# Designing a minibinder for methylated-DNA--protein-cysteine methyltransferase

The target is methylated-DNA--protein-cysteine methyltransferase from Actinomycetes.

Target sequence: MRLLVSSPVGALGVHVEAGTVVGVRFGATAGTSEPHPVRDELNAYFAGALTSFTTPMEFRGGSAFERAVWAEIAQIPYGETVTYGQIATALGDPGAARAVGTACNHNPLPVVVACHRVVGAGGKMVGFGGGLDRKRRLLELEARVTFQRSWG

Starting binder sequence: MNDLEKLDLRAFLVRVKRTEDETGLSPADKRAFRKEAQKYIAIADQMNDEERRDFQMVLALIA

Co-folded model of the target and the binder:
């Protein structure tokens, strides 16, 4: 099943197999608009009401290294960022920051697995599979929600 | 504001509020944050209503 989901960062294409999310794409032009739990979560995320996805998801493909990077990215809390070097160190290979960046750009489940939360040293925007403008918008959303929730 | 400026503003607002929540804002903190706020004051006419409201809340904290 392929869903078309409207969002502030453009239309998202979501590939679902047997209830599991197996792909997310920016700039989608085709898909069904039928109800689905992942559509509800994406709508809630962009409305600022959801900070953690619960829809089942699976990485299809990717090297062992890439899957390890994506699993580490999945642990970054909402509204927080880590550096490419921090991910590399967490994986036991502190010299691999560039390879981590390449793996981030190959993330098959952007938004749901939050590779936008990985940044360069000093918060520098280095790359993102959906383009830097989308990355900035996702980070701005999460910062805005974090701020507004801190006021109670 | 462009997307970079919007993100920079939001990062500043979060940092001030987080500092208040975790440690409180000393007079020195307020002076440093007011100095940093000057660049956002200079472009306040480019903020949308939500950005302006949130910025004004922070300005009150660091007054």
């Amino acid at each position: 099943m392929r869903l078309l989901v409207s969002s502030p960062v453009g239309a998202l294409g979501v590939h679902v197999e047997a209830g599991t999310v197996v792909g997310v794409r920016f700039g989608a032009t085709a898909g069904t608009s039928e109800p689905h739990p992942v559509r509800d979560e994406l709508n809630a995320y962009f409305a600022g009401a959801l900070t953690s996805f619960t829809t089942p998801m699976e990485f299809r493909g990717g090297s062992a290294f890439e899957r390890a990077v994506w699993a580490e990215i999945a642990q970054i809390p909402y509204g927080e960022t880590v550096t490419y070097g921090q991910i590399a160190t967490a994986l036991g290979d502190p010299g691999a920051a560039r390879a981590v960046g390449t793996a981030c750009n190959h993330n098959p489940l952007p938004v749901v697995v939050a590779c936008h939360r990985v940044v360069g040293a000093g918060g520098k925007m280095v790359g993102f599979g959906g383009g830097l403008d989308r990355k900035r918008r996702l980070l701005e959303l999460e910062a805005r929600v974090t701020f507004q929730r801190s006021w109670g | 504001m462009n997307d970079l400026e919007k993100l920079d503003l939001r990062a500043f607002l979060v940092r001030v509020k987080r500092t208040e929540d975790e440690t409180g804002l000393s007079p020195a903190d307020k002076r440093a944050f007011r100095k940093e706020a000057q660049k956002y004051i200079a472009i306040a006419d480019q903020m949308n209503d939500e950005e302006r409201r949130d910025f004004q809340m922070v300005l009150a904290l660091i007054a």

Every structure and every effect on binding described here is computed rather than measured.

1. Imagine a binder that differs by K6Y+L7D+V14W from the template, the best design so far, which for now is the starting sequence. How does its affinity compare? It is predicted to be far lower, and the variant cannot be placed reliably on the target. In the template, binder Leu7 rests against target Arg136, Leu139 and Glu140, binder Val14 meets target Ala143 and Phe147, and binder Lys6 only grazes Glu140. Burying a charge at position 7 or crowding position 14 could each spoil the fit of helix 1, but this round cannot separate the mutations.

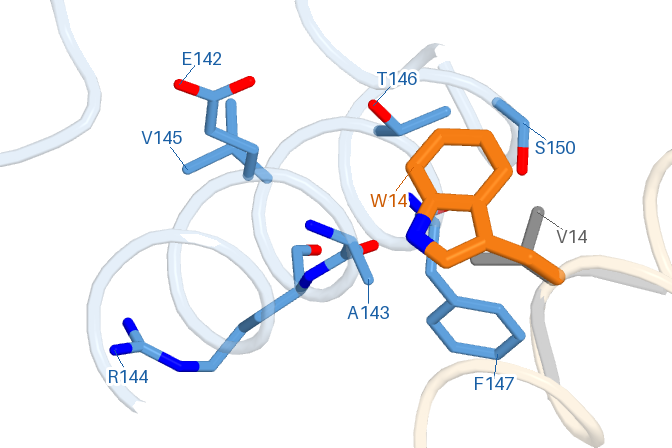
V14W overlaid on the template's pose near target Ala143, Thr146 and Phe147, with the old side chain gray, the new one orange and the target's residues blue. Only one of the repeated predictions is pictured each time, with dashes for its possible hydrogen bonds; some don't hold up in repeat predictions, and the text doesn't count them.

2. Would the E51Q variant outcompete the template for the target? No, it is predicted to lose by a wide margin. Binder Glu51, on helix 3, lies near the similarly charged target Glu140, so neutralizing it looks helpful. Yet no dependable bound arrangement emerges, and the contacts do not explain why.

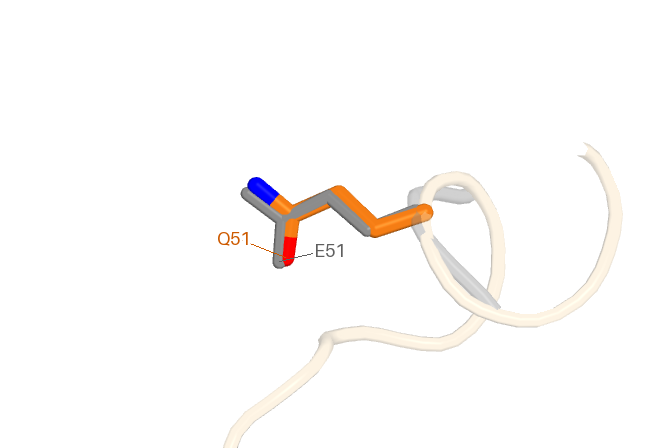
E51Q overlaid on the template's pose, with no target residue close enough to draw.

3. Does L4E+R10D+M57Y reduce the binder's affinity? Yes, predicted affinity falls sharply, and the binding geometry becomes uncertain. In the template, binder Arg10 forms a salt bridge with target Glu140, binder Met57 lies against target Trp151, and binder Leu4 brushes target Arg136. Aspartate at position 10 could turn attraction into repulsion, though the other mutations may share the blame.

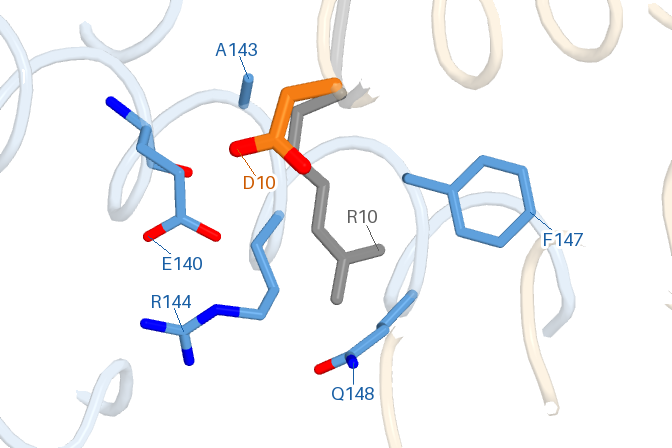
R10D overlaid on the template's pose near target Glu140, Ala143, Arg144 and Phe147.

4. Which better describes the R10Y variant, a stronger binder than the template or a weaker one? A stronger one, by prediction, and it becomes the new template. Binder Arg10 pairs with target Glu140 but also sits beside the positive target Arg144. Tyrosine gives up the salt bridge and settles against target Ala143, Arg144 and Phe147, probably relieving repulsion while adding aromatic packing. Elsewhere, binder Lys6 gains contact with target Glu140 and binder Val14 with target Thr146. Binder Asp3 moves clear of target Asp133 and Arg136 and loses its salt bridge to target Arg137.

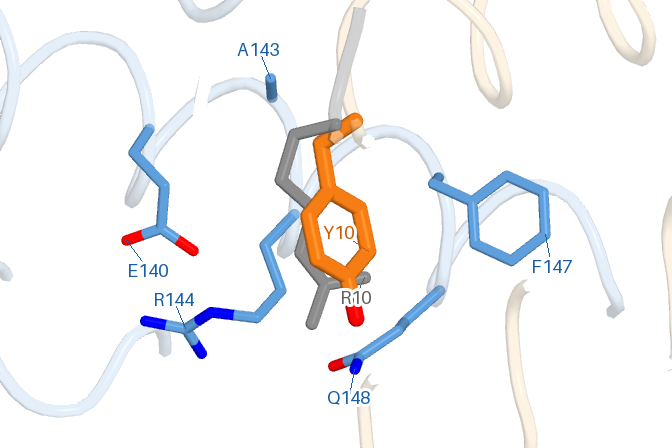
R10Y among target Glu140, Ala143, Arg144, Phe147 and Gln148.

5. What is the expected effect of L13A+D21Q+E50W? Binding is expected to weaken greatly. Binder Glu50 hydrogen-bonds to target Gln148, whereas tryptophan finds no lasting partner. Binder Ala13 still touches target Phe147, with less surface than leucine offers, and binder Lys17 slips off that ring. These losses seem to outweigh a new hydrogen bond from binder Gln21 to the backbone of target Ser150.

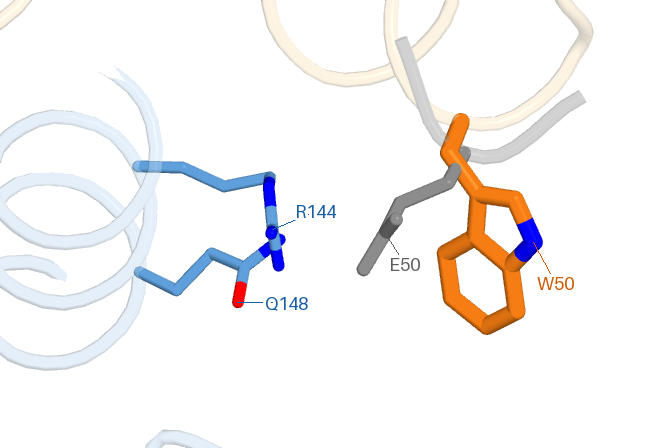
E50W beside target Arg144 and Gln148.

6. Suppose the template changes only by K6R+L7M. How does its affinity compare? The prediction puts it much lower. Binder Arg6 meets target Glu140 as the lysine does. Binder Met7 keeps leucine's contacts with target Arg136 and Leu139 but trades Glu140 for Met125. Flexible methionine may fill this site less well than branched leucine, although neither mutation is tested alone.

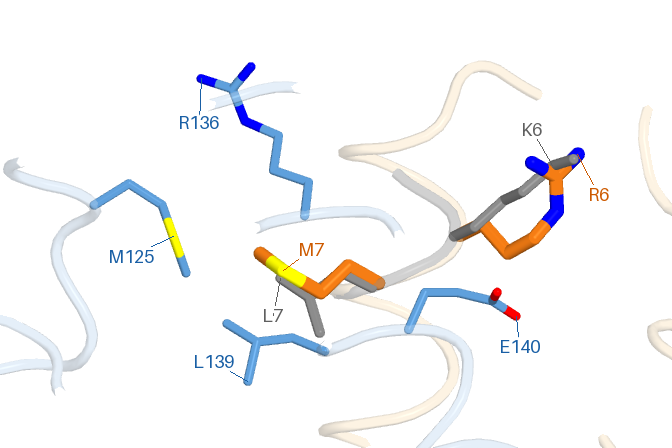
K6R+L7M with target Met125, Arg136, Leu139 and Glu140.

7. Would the L4Q+A28G variant outcompete the template? Yes, it is predicted to win by a wide margin, and both mutations are carried forward. Binder Leu4 simply leans on target Arg136, while glutamine keeps that contact and adds a hydrogen bond, its amide being a natural partner for arginine. Binder Asp3 also recovers its contact with target Arg136 and its salt bridge with target Arg137. Binder position 28, on helix 2, has no steady contact with the target, so Gln4 is the likelier cause, though the glycine may contribute.

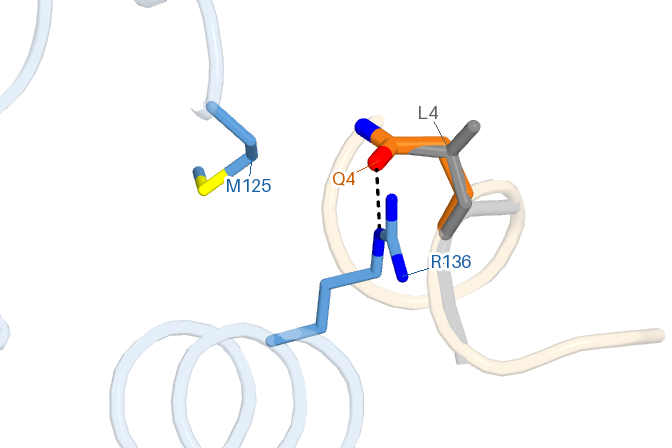
L4Q next to target Met125 and Arg136.

8. Is the A44S variant a stronger binder than the template, or a weaker one? Neither: its modelled binding is about the same, so the template stays. Alanine and serine both lack a stable target contact at this helix 2 position. The salt bridge from binder Asp3 to target Arg137 disappears, which suggests that it is not decisive by itself.

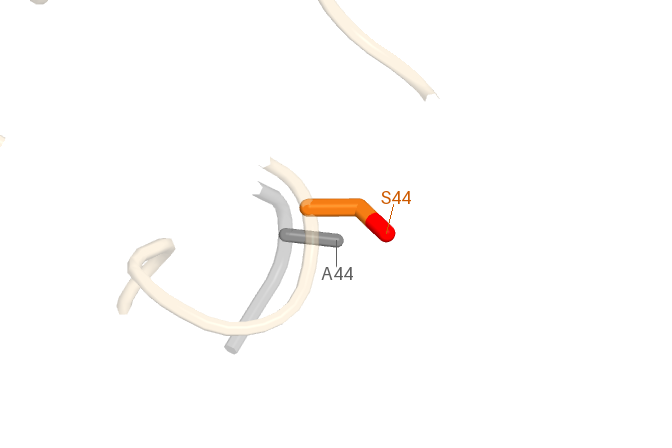
A44S, with no target residue near enough to show.

9. What should Q4I+G28S+K30R do to binding? It is expected to diminish it. Binder Ile4 still rests on target Arg136, but its hydrocarbon side chain cannot make glutamine's hydrogen bond. Binder positions 28 and 30 have no lasting target contact before or after. This supports a role for the hydrogen bond, but positions 4 and 28 have again changed together.

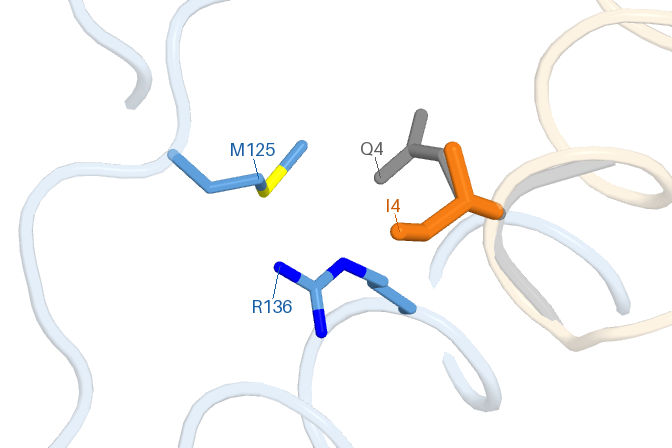
Q4I next to target Met125 and Arg136.

10. Picture the template with only M57V+L61F changed. Where does its affinity land? Lower, according to the prediction. Both helix 3 positions still touch target Trp151, and binder Val58 joins them, but binder Lys17 loses contact with target Phe147. Reshaping the surface around the tryptophan may disturb the neighboring fit.

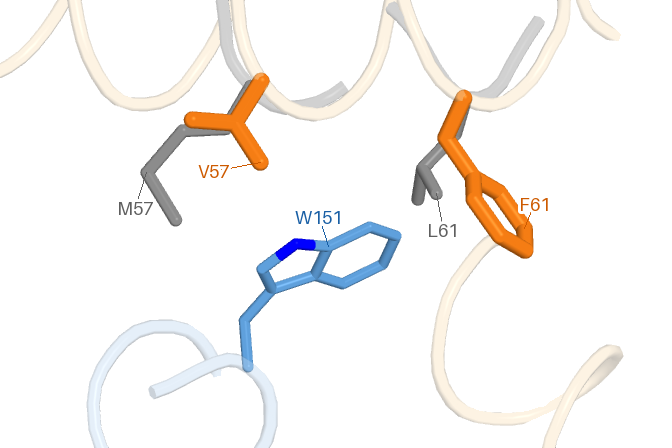
M57V+L61F around target Trp151.

11. Does A11Q+Q38E+E51Q reduce affinity for the target? No, it raises the predicted affinity, and all three mutations enter the template. Binder position 11 only grazes target Ala143 either way, binder positions 38 and 51 hold no steady target contact, and binder Lys6 comes off target Glu140, so the contacts do not explain the gain. E51Q, so costly alone in round 2, now arrives with two other mutations in a template where Glu51 no longer sits close to Glu140. Its effect apparently depends on context.

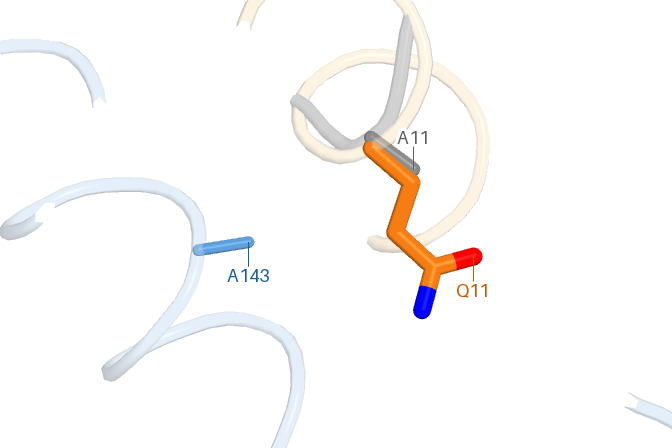
A11Q near target Ala143.

12. Would Q11G+L13Q+R18Y beat the template to the target? No, it is predicted to lose badly, with no trustworthy model of the complex. In the template, binder Leu13 presses on target Phe147, while binder Gln11 and Arg18 merely skim target Ala143 and Thr146, respectively. Polar glutamine is probably a poorer neighbor for the ring than leucine, and glycine may loosen helix 1.

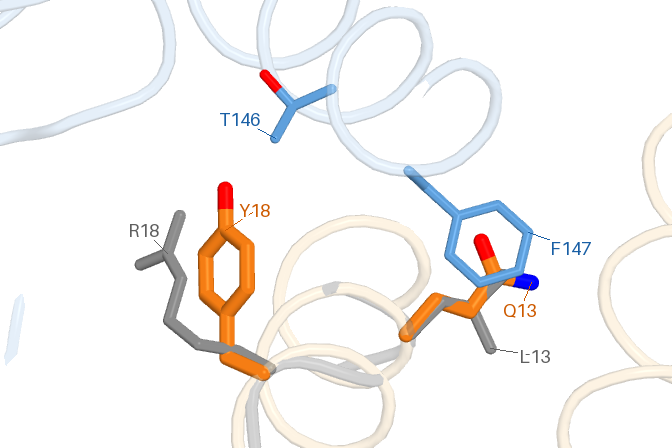
L13Q+R18Y overlaid on the template's pose near target Thr146 and Phe147.

13. Does K17E+E50I lower the binder's affinity? Yes, the computed drop is large. Binder Lys17 stretches along target Phe147, Ser150 and Trp151, and the shorter glutamate no longer reaches the tryptophan. Binder Ile50 cannot keep the hydrogen bond to target Gln148. Either loss could matter, and the second echoes round 5.

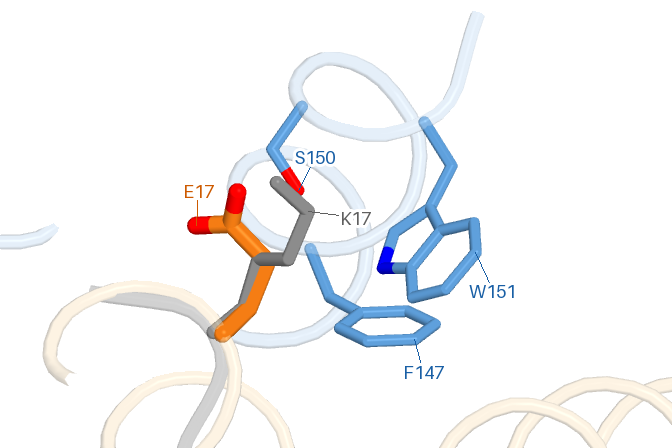
K17E beside target Phe147, Ser150 and Trp151.

14. Is Y10Q+L61T better described as stronger or weaker than the template? Much weaker in the prediction, and its position on the target is unresolved. The mutations remove the ring of binder Tyr10 from target Ala143, Arg144 and Phe147, and the side chain of binder Leu61 from target Trp151. Smaller, more polar replacements plausibly leave both aromatic target residues poorly covered.

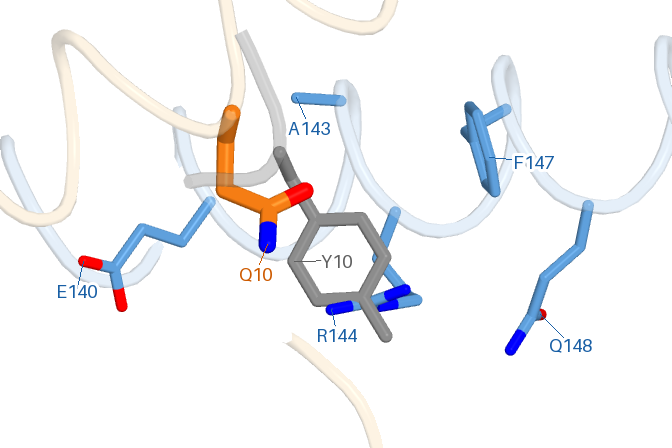
Y10Q with target Glu140, Ala143, Arg144, Phe147 and Gln148.

15. What effect should Q11I+M57K have on binding? Essentially none is expected, and the template is kept. Binder Ile11 makes the same glancing contact with target Ala143 as glutamine. Binder Lys57 still lies against target Trp151, probably because its long carbon chain can stand in for methionine's.

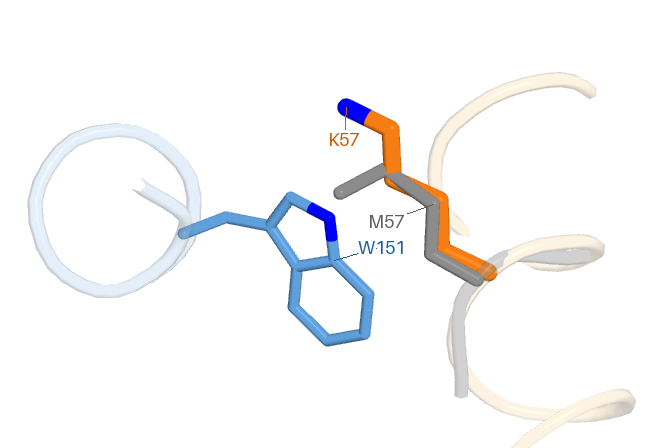
M57K against target Trp151.

16. Imagine changing only R53N. How does the affinity compare? It is predicted to be roughly unchanged, so the mutation is not kept. Binder Arg53 just brushes target Gln148, and asparagine loses what appears to be a dispensable contact.

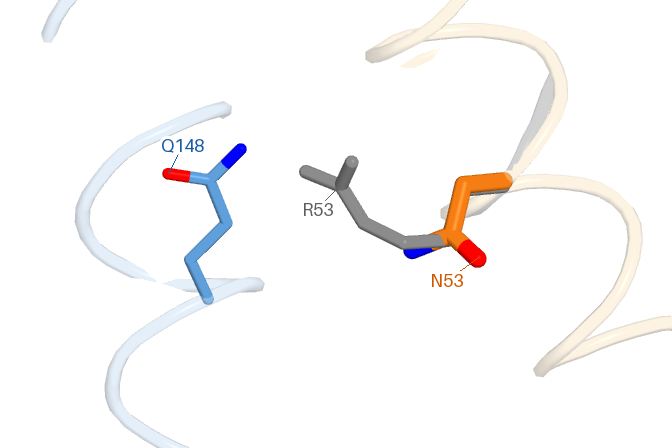
R53N near target Gln148.

17. Would M57K alone outcompete the template? Probably not: the two are predicted to be evenly matched, and Met57 stays. Binder Lys57 again preserves the contact with target Trp151. This suggests that round 15 combines two neutral mutations, with no hidden gain cancelling a loss.

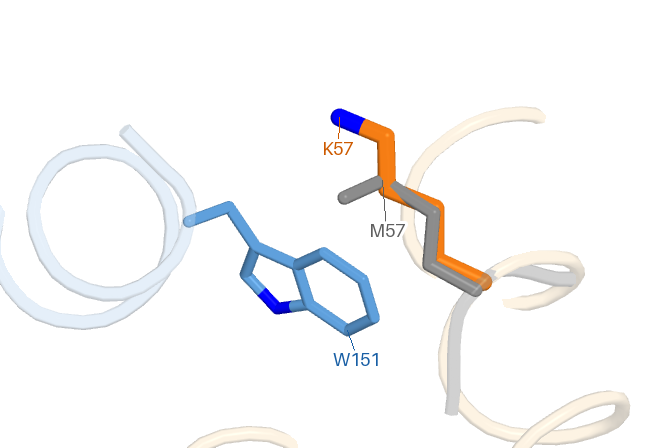
M57K beside target Trp151.

18. Does R18K cost the binder any affinity? No, predicted affinity stays about level, and the template is unchanged. Binder Arg18 has only a fringe contact with target Thr146. Lysine keeps the charge but loses that contact.

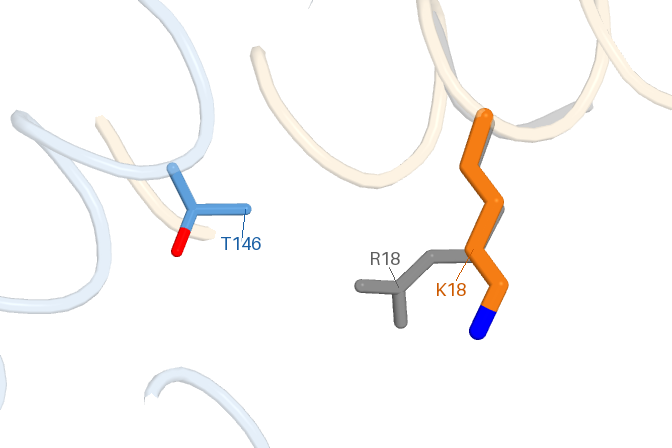
R18K near target Thr146.

19. Is the R18Q variant stronger or weaker than the template? Neither: it is predicted to bind about equally well and is not adopted. Binder Gln18 gives up both the faint contact with target Thr146 and the positive charge, so neither seems important here.

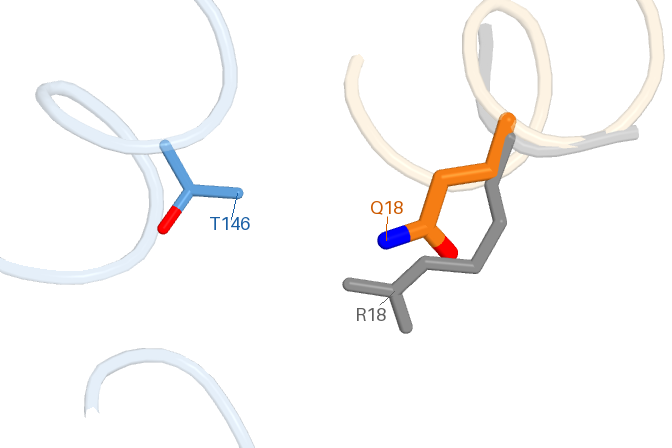
R18Q near target Thr146.

The best design overall is the template from round 11. It carries L4Q+R10Y+A11Q+A28G+Q38E+E51Q, has a confidently modelled interface, and is predicted to bind far better than the starting design.

Final binder sequence: MNDQEKLDLYQFLVRVKRTEDETGLSPGDKRAFRKEAEKYIAIADQMNDEQRRDFQMVLALIA

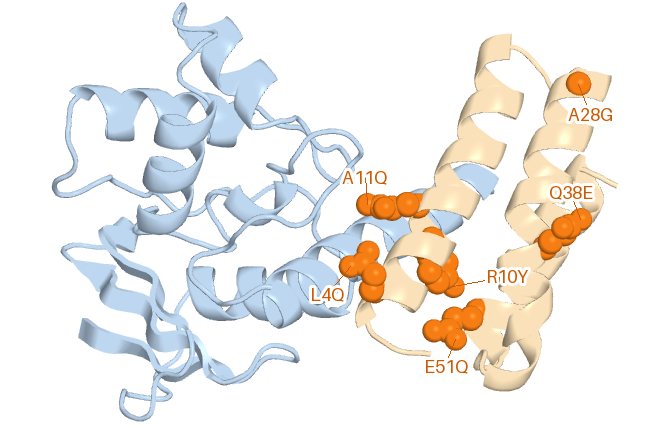
The whole final complex, with the target pale blue, the binder pale orange and the side chains that differ from the start as orange spheres.

The predictions favor a binder whose helices 1 and 3 cover the helical stretch of the target from Arg136 to Trp151. At the arginine end, they favor a hydrogen-bonding side chain such as glutamine at binder position 4, alongside binder Asp3 and Leu7. In the middle, tyrosine does better than arginine at binder position 10, even at the price of a salt bridge. This is the only gain traced to a single mutation.

Target Phe147 is surrounded by binder Tyr10, Leu13, Val14, Lys17, Asp54 and Val58, and target Trp151 by binder Lys17, Met57 and Leu61. Both rings appear to want nonpolar surface, which at position 57 lysine supplies about as well as methionine. Binder Glu50 and Asp54 provide hydrogen bonds to target Gln148, while binder positions 18, 44 and 53 tolerate the single mutations tried.

The predictions argue against acidic residues at binder positions 7, 10 and 17, a bulky ring at 14, small or polar replacements for the leucines at 13 and 61, and hydrophobic residues that give up the hydrogen bonds at 4 and 50. Even the modest pairs K6R+L7M and M57V+L61F fare worse. All of these warnings come from combined mutations, so the share of each remains uncertain.